The starting design was a 90-residue helical minibinder against a Type I restriction enzyme HsdR N-terminal domain-containing protein from Flavobacteriales.

Target sequence: MLPFPVLTLPPARLDIRKNYDQYFVRCLVRKKWIVLTPEEWVRQHYIYYLVDNLNVPISYVSVEKAIQYGELTKRWDILVYSRSHTPLILIECKAPHIVLSNKTLFQLFTYQHVIQGEYLGISNGIIHSFYAIETEGEKKLVEITSFPSWN

Starting binder: MKRIIYILERADGKPAEGFTDPRKAKDLKAAKKKIKRMKKAYNELVKLFPEDIERIAKGEESLESFLARVGDELSEEAREVLEEAIKENQ

Co-folded model of the target and the binder:
């Protein structure tokens, strides 16, 4: 039995293996075995949610990528590209027991000025907060209940 | 749009036991409240200072420097949340 909490995400068909005292998961996006941590548990469930429920092709999903922006290095957990290869959905995954800091939240909300995506998600796998970014006028975050299907 | 409501399932396909630790449920409620406070502060910042938020995102000005310049123009709630974020950067 896996030592990870039950999430409020759809079931994911994870390929999990145990080597000695450590679990590993096969990541569809990174195409390698990754140490299965509580945060990775959430991330992998989100990857399958995107692919299986939102119909995102795997090649349009990016995981743990960094870019240089001005004097800063910016990093995101999951970025989904649109059919036009523009940033569409940015998702930050946290372990289920992590207490989010105001520093982290501010950084996440400002990522949209760098990535210029259309949707933003924050999740610990139990609580999910999703936002659309209004581009007219003030670029406000507007809470939504789910991301759109990829088409 | 529909809310995300899922029946919890385990990776092995068996029916899930729900997340039942009362302290973890309290922590989750607190986390959600913190997210909403920051979202509200962020939306105020974008409304009042759209060019400054871009400069902050690019690293051209720190949040601390920004608040020192114009923090009094923000609501008390927004300033408090952003000052907490500065402390966590220290």
């Amino acid at each position: 039995m896996l030592p990870f909490p039950v999430l409020t995400l759809p079931p994911a068909r994870l390929d999990i293996r145990k080597n000695y005292d450590q679990y590993f998961v096969r990541c569809l996006v990174r195409k390698k075995w990754i140490v299965l941590t509580p945060e990775e548990w959430v991330r992998q469930h989100y990857i399958y949610y995107l692919v299986d429920n939102l119909n995102v092709p795997i090649s349009y999903v990016s995981v743990e990528k960094a870019i240089q922006y001005g004097e800063l290095t910016k990093r995101w957990d999951i970025l989904v590209y649109s059919r036009s290869h523009t940033p569409l959905i940015l998702i930050e995954c946290k372990a289920p027991h992590i207490v989010l800091s105001n520093k982290t939240l501010f950084q996440l909300f400002t990522y949209q000025h760098v990535i210029q995506g259309e949707y933003l998600g924050i999740s610990n796998g139990i609580i999910h907060s999703f936002y659309a970014i209004e581009t007219e006028g003030e670029k406000k975050l507007v809470e939504i209940t789910s991301f759109p299907s990829w088409n | 749009m529909k809310r995300i409501i899922y029946i919890l399932e385990r990776a092995d396909g068996k029916p899930a036991e729900g997340f039942t630790d009362p302290r973890k449920a309290k922590d989750l409620k607190a986390a959600k409240k913190k997210i909403k406070r920051m979202k509200k502060a962020y939306n105020e910042l974008v409304k009042l200072f759209p060019e400054d938020i871009e400069r902050i995102a690019k690293g051209e000005e720190s949040l601390e420097s920004f608040l020192a310049r114009v923090g009094d123009e923000l609501s008390e709630e927004a300033r408090e949340v952003l000052e907490e974020a500065i402390k966590e950067n220290q």

The binder's second helix lay along the target helix carrying L105, F106, F109 and H113, and reached across to the strand residues Y131 and L141. Binder helices 3, 4 and 5 gathered around target F106, with helix 5 also hydrogen bonding to target N102 and K103. All structures here were predicted, and the outcomes were computed from their interfaces rather than measured. Each design was made from, and compared with, the best one so far, called the working design.

## Design 1: A11P

A11P left predicted binding about the same. Proline usually strains a helix, but neither it nor the original alanine in helix 1 made steady contact with the target.

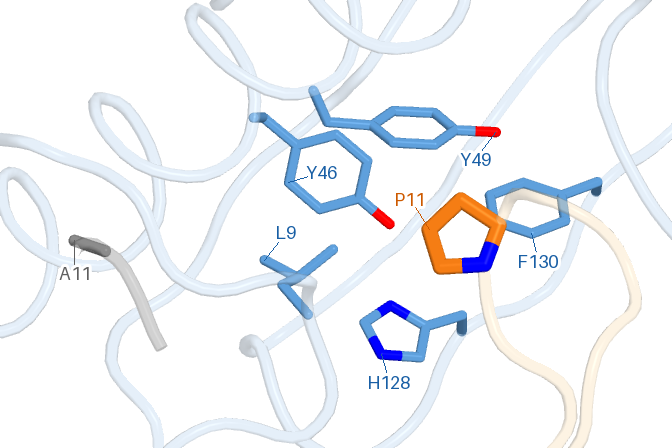
A11P near target Y46, Y49 and F130, with the old binder laid onto the new pose, the old side chain gray, the new one orange and target residues blue. Here and below, any dashes link polar atoms that lie close in one sampled model; the text follows the consensus of the predictions, so the two can differ.

## Design 2: Y6L

With Y6L, the binder performed on a par with the start in silico. The leucine in helix 1 reached target Y49, whereas the tyrosine had no steady partner, but the added contact brought no clear benefit.

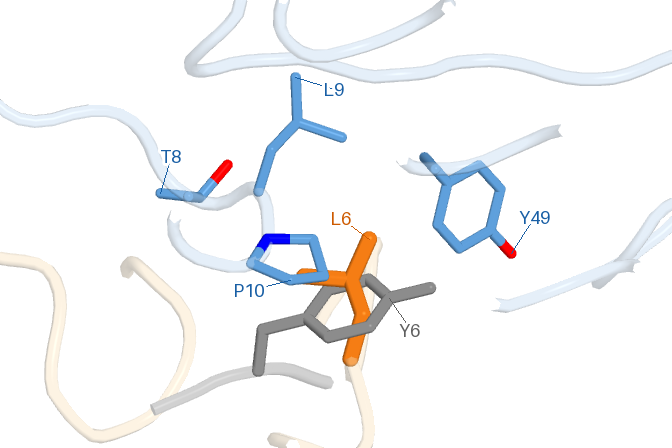
Y6L beside target T8, L9, P10 and Y49.

## Design 3: A11E

A11E gave a comparable predicted binder. Glutamate, like alanine, found no lasting partner. The pose shifted, parting binder I53 from target F106 at no evident cost.

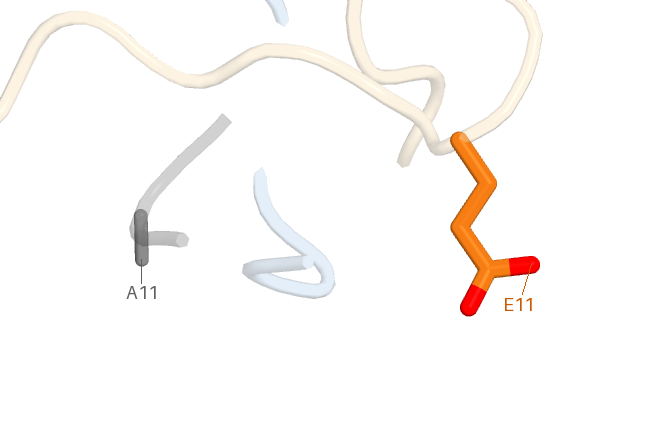
A11E, with the old binder overlaid on the new pose and no target residue near enough to draw.

## Design 4: Y42R and N43E

Together, Y42R and N43E made a far poorer predicted binder. In helix 2, Y42 had rested against target F109, T110, H113 and L141, hydrogen bonding to H113 and the F109 backbone. Binder N43 had touched target K140 and hydrogen bonded to the L141 backbone.

The variant could not be placed reliably. Charged side chains probably suited this partly hydrophobic groove badly, though the loss could not be assigned to either replacement.

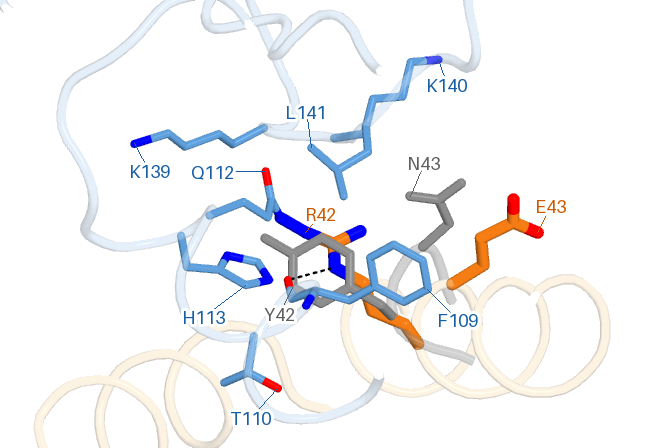
Y42R and N43E with target F109, T110, H113, K140 and L141.

## Design 5: L63Y

L63Y underperformed the working design by a wide margin in silico. The leucine in helix 4 had formed part of the hydrophobic pocket around target F106. With tyrosine, no dependable pose emerged, suggesting that the pocket could not accommodate a larger ring with a polar tip.

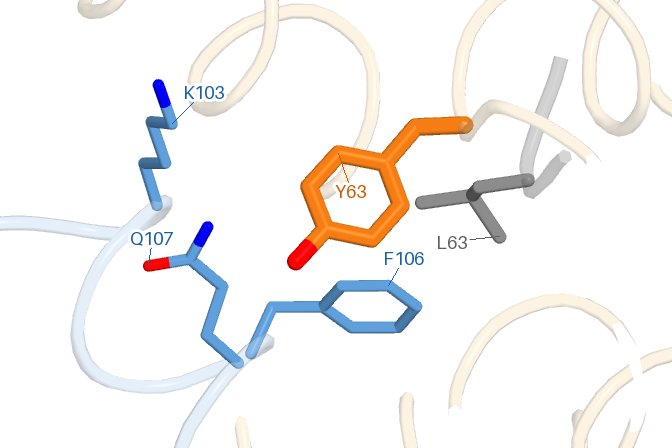
L63Y near target K103, F106 and Q107.

## Design 6: L8E and K34R

The pair L8E and K34R produced a better predicted binder and became the working design. In helix 1, L8 had touched target T8, while glutamate made no steady contact. In helix 2, arginine kept the lysine's hydrogen bond to the target L100 backbone and its contact with L105, but leaned on S101 in place of N102.

Arginine's broad guanidinium group may have suited the loop leading into the target helix. However, the pose also moved, and neither replacement was tested alone.

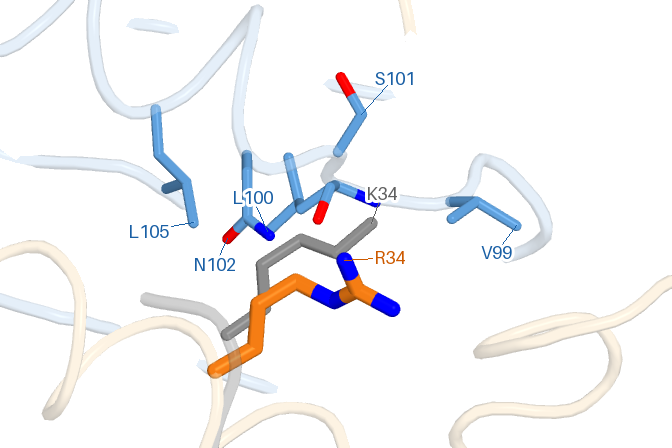
K34R beside target L100, S101, N102 and L105.

## Design 7: E8I and I53Q

Combining E8I with I53Q gave a much poorer predicted binder. Position 8 had no steady contact before or after. In helix 3, I53 had lain against target F106, T110 and H113, whereas glutamine kept only H113, to which it hydrogen bonded. Lost hydrophobic packing at position 53 seemed the likelier cause, though it was not isolated.

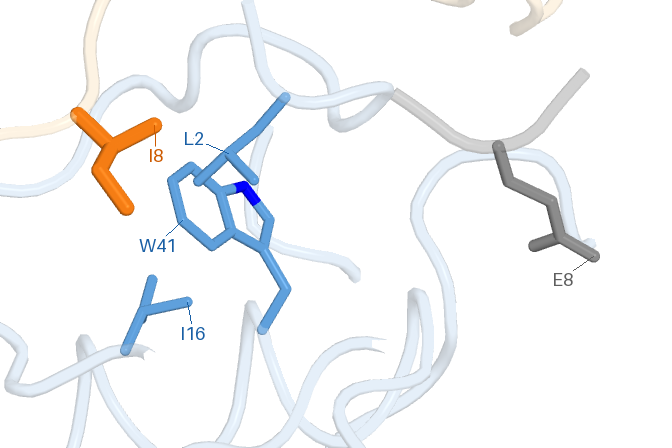
E8I near target L2, I16 and W41, with the old binder overlaid on the new pose.

## Design 8: I4F

I4F roughly matched the working design in silico. Neither side chain at this loop position held on to the target, and a hydrogen bond gained between binder E88 and target N102 made no apparent difference.

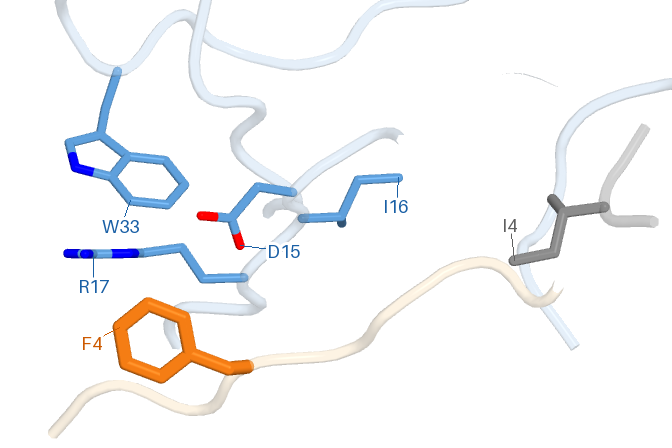
I4F near target D15, I16, R17 and W33, with the old binder overlaid on the new pose.

## Design 9: Y6L

Tried on the updated working design, Y6L again left predicted binding essentially unchanged. This time the leucine had no steady partner. A backbone hydrogen bond appeared between binder K58 and target E71, without a clear gain.

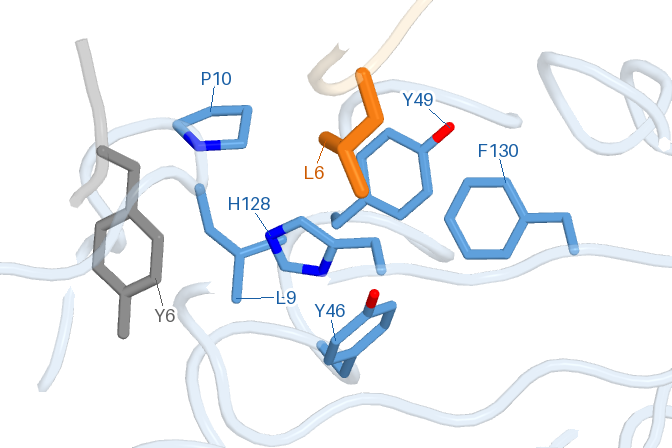
Y6L near target L9, Y49 and F130, with the old binder overlaid on the new pose.

## Design 10: M38F

M38F underperformed heavily in silico. Phenylalanine in the middle of helix 2 met the same target residues as methionine: N102, L105, F106 and F109. The pose shifted, however, and despite new contacts elsewhere, binder K39 lost target L141 and binder Y42 lost target T110. The rigid ring may have displaced the helix where flexible methionine had moulded to the surface.

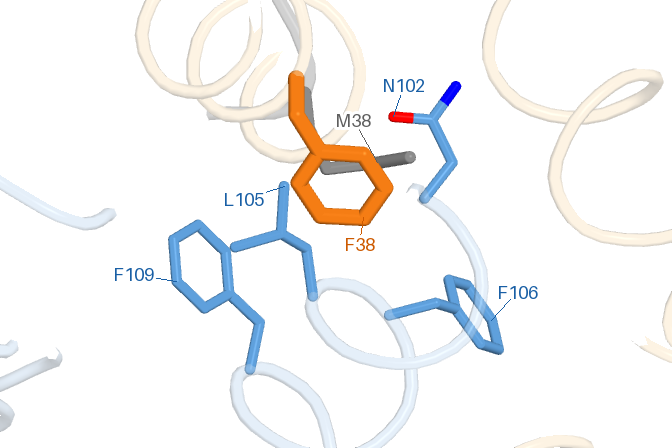
M38F among target N102, L105, F106 and F109.

## Design 11: K39H

K39H outperformed the working design in silico and was carried forward. Histidine at this helix 2 position retained the lysine's contacts with target F109, Y131 and L141, and added a hydrogen bond to the L141 backbone. A compact ring plausibly suited these aromatic neighbours while satisfying an exposed backbone group. The gain came even though binder V46 and K58 lost touch with target E138 and Y69, respectively.

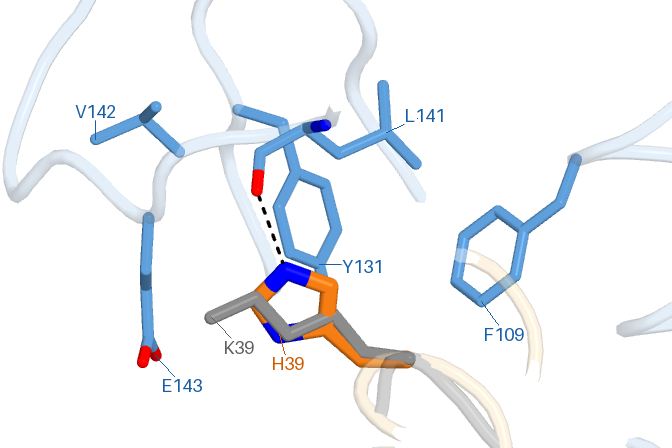
K39H beside target F109, Y131, L141 and E143.

## Design 12: A11P and V46L

A11P with V46L was about level with the working design in silico. Position 11 still had no steady partner, and leucine in helix 2 touched target K139 and K140 just as valine had. This target loop apparently tolerated the extra bulk without rewarding it.

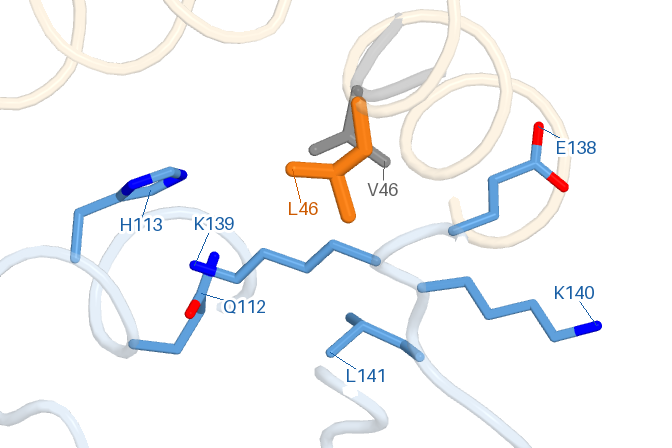
V46L near target E138, K139 and K140.

## Design 13: R23N and A57K

R23N plus A57K yielded a poorer predicted binder. Loop position 23 made no stable contact in either form. In helix 3, lysine kept the alanine's contact with target T110 and extended to H113, while binder I53 lost T110. The longer side chain may have crowded its neighbour, although R23N could have contributed.

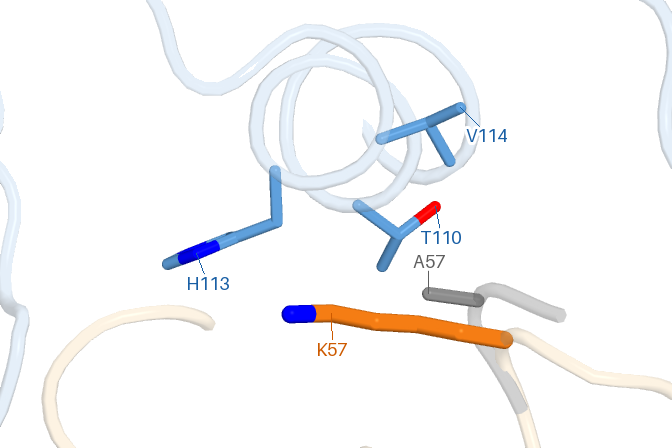
A57K beside target T110, H113 and V114.

## Design 14: A11P

On its own in the current working design, A11P made no appreciable difference in silico. Once more, neither alanine nor proline engaged the target steadily.

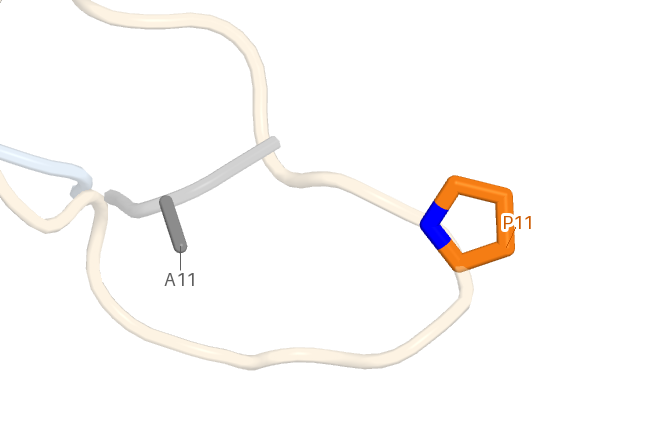
A11P, with the old binder overlaid on the new pose and no target residue within drawing range.

## Design 15: A85Y

The A85Y design underperformed in silico. Alanine in helix 5 had touched only target N102, while tyrosine also reached K103 and F106, and binder E88 slipped off target S101. The added bulk probably disturbed a close fit at the start of the target helix.

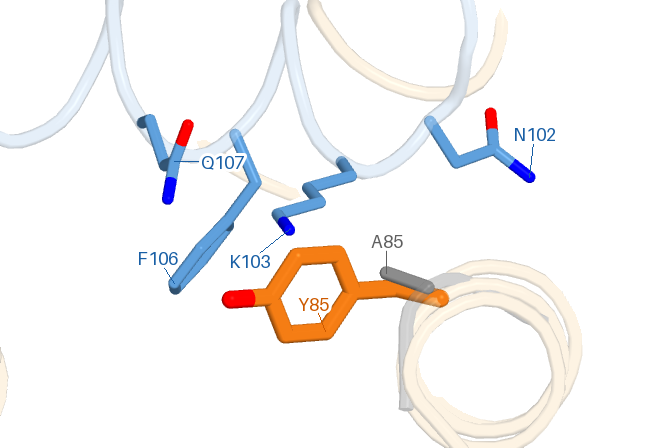
A85Y beside target N102, K103 and F106.

## Design 16: I35H and A57R

With I35H and A57R, the design was a poorer predicted binder. Histidine in helix 2 kept the isoleucine's contact with target L105 and added a hydrogen bond to S129. Arginine spanned target T110 and H113, and binder I53 again lost T110. Binder Y42 also lost a hydrogen bond to target Q112. The resemblance to A57K suggested crowding, but a polar ring beside target L105 may also have been costly.

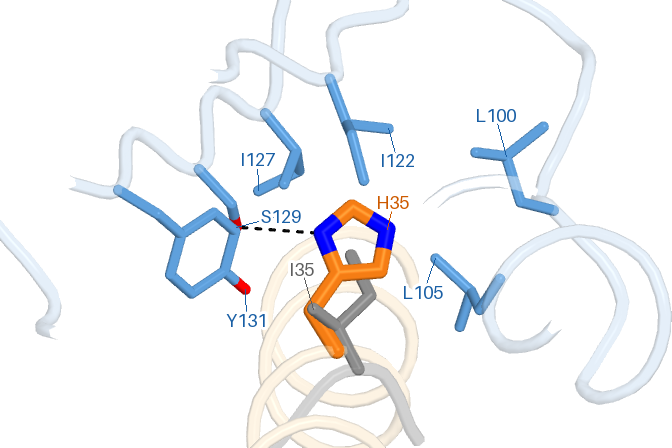
I35H among target L100, L105, I127 and S129.

## Design 17: A57V and A85K

A57V and A85K together underperformed the working design in silico. Valine touched target T110, as alanine had. Lysine reached beyond target N102 to K103 and F106, like the earlier tyrosine. This fitted a preference for small residues at both sites, although the pairing left their shares unclear.

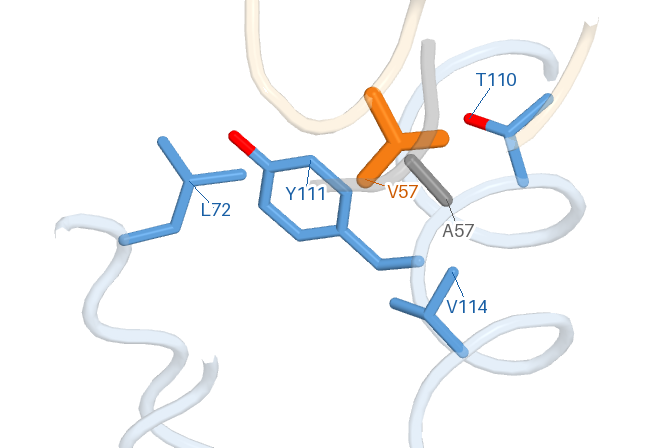
A57V near target L72, T110, Y111 and V114.

## The resulting design

The best design was design 11, carrying L8E, K34R and K39H. It was a far better predicted binder than the start, with a confidently modelled interface that included a salt bridge between binder K36 and target E143.

Final binder: MKRIIYIEERADGKPAEGFTDPRKAKDLKAAKKRIKRMHKAYNELVKLFPEDIERIAKGEESLESFLARVGDELSEEAREVLEEAIKENQ

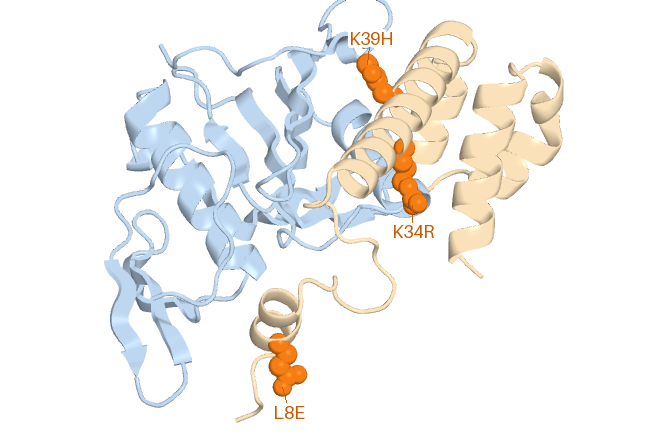
The whole final complex, with the target pale blue, the binder pale orange and side chains that differ from the start as orange spheres.

The predictions favored an interface carried by binder helix 2. That meant flexible M38 against target L105, F106 and F109, aromatic Y42 hydrogen bonding around target F109 and H113, and H39 and N43 hydrogen bonding to the target L141 backbone. Binder R34 was favored in combination with E8. Around this core, the predictions favored aliphatic side chains at binder positions 35, 53 and 63, and alanine at 57 and 85, though the evidence for 35, 42, 43, 53 and 57 came only from paired replacements.

Changes at binder positions 4, 6 and 11 offered little. The things to avoid, by these predictions, were aromatic bulk at 38, 63 or 85, charges at 42 and 43 together, and new contacts gained at the expense of the close fit along the target helix.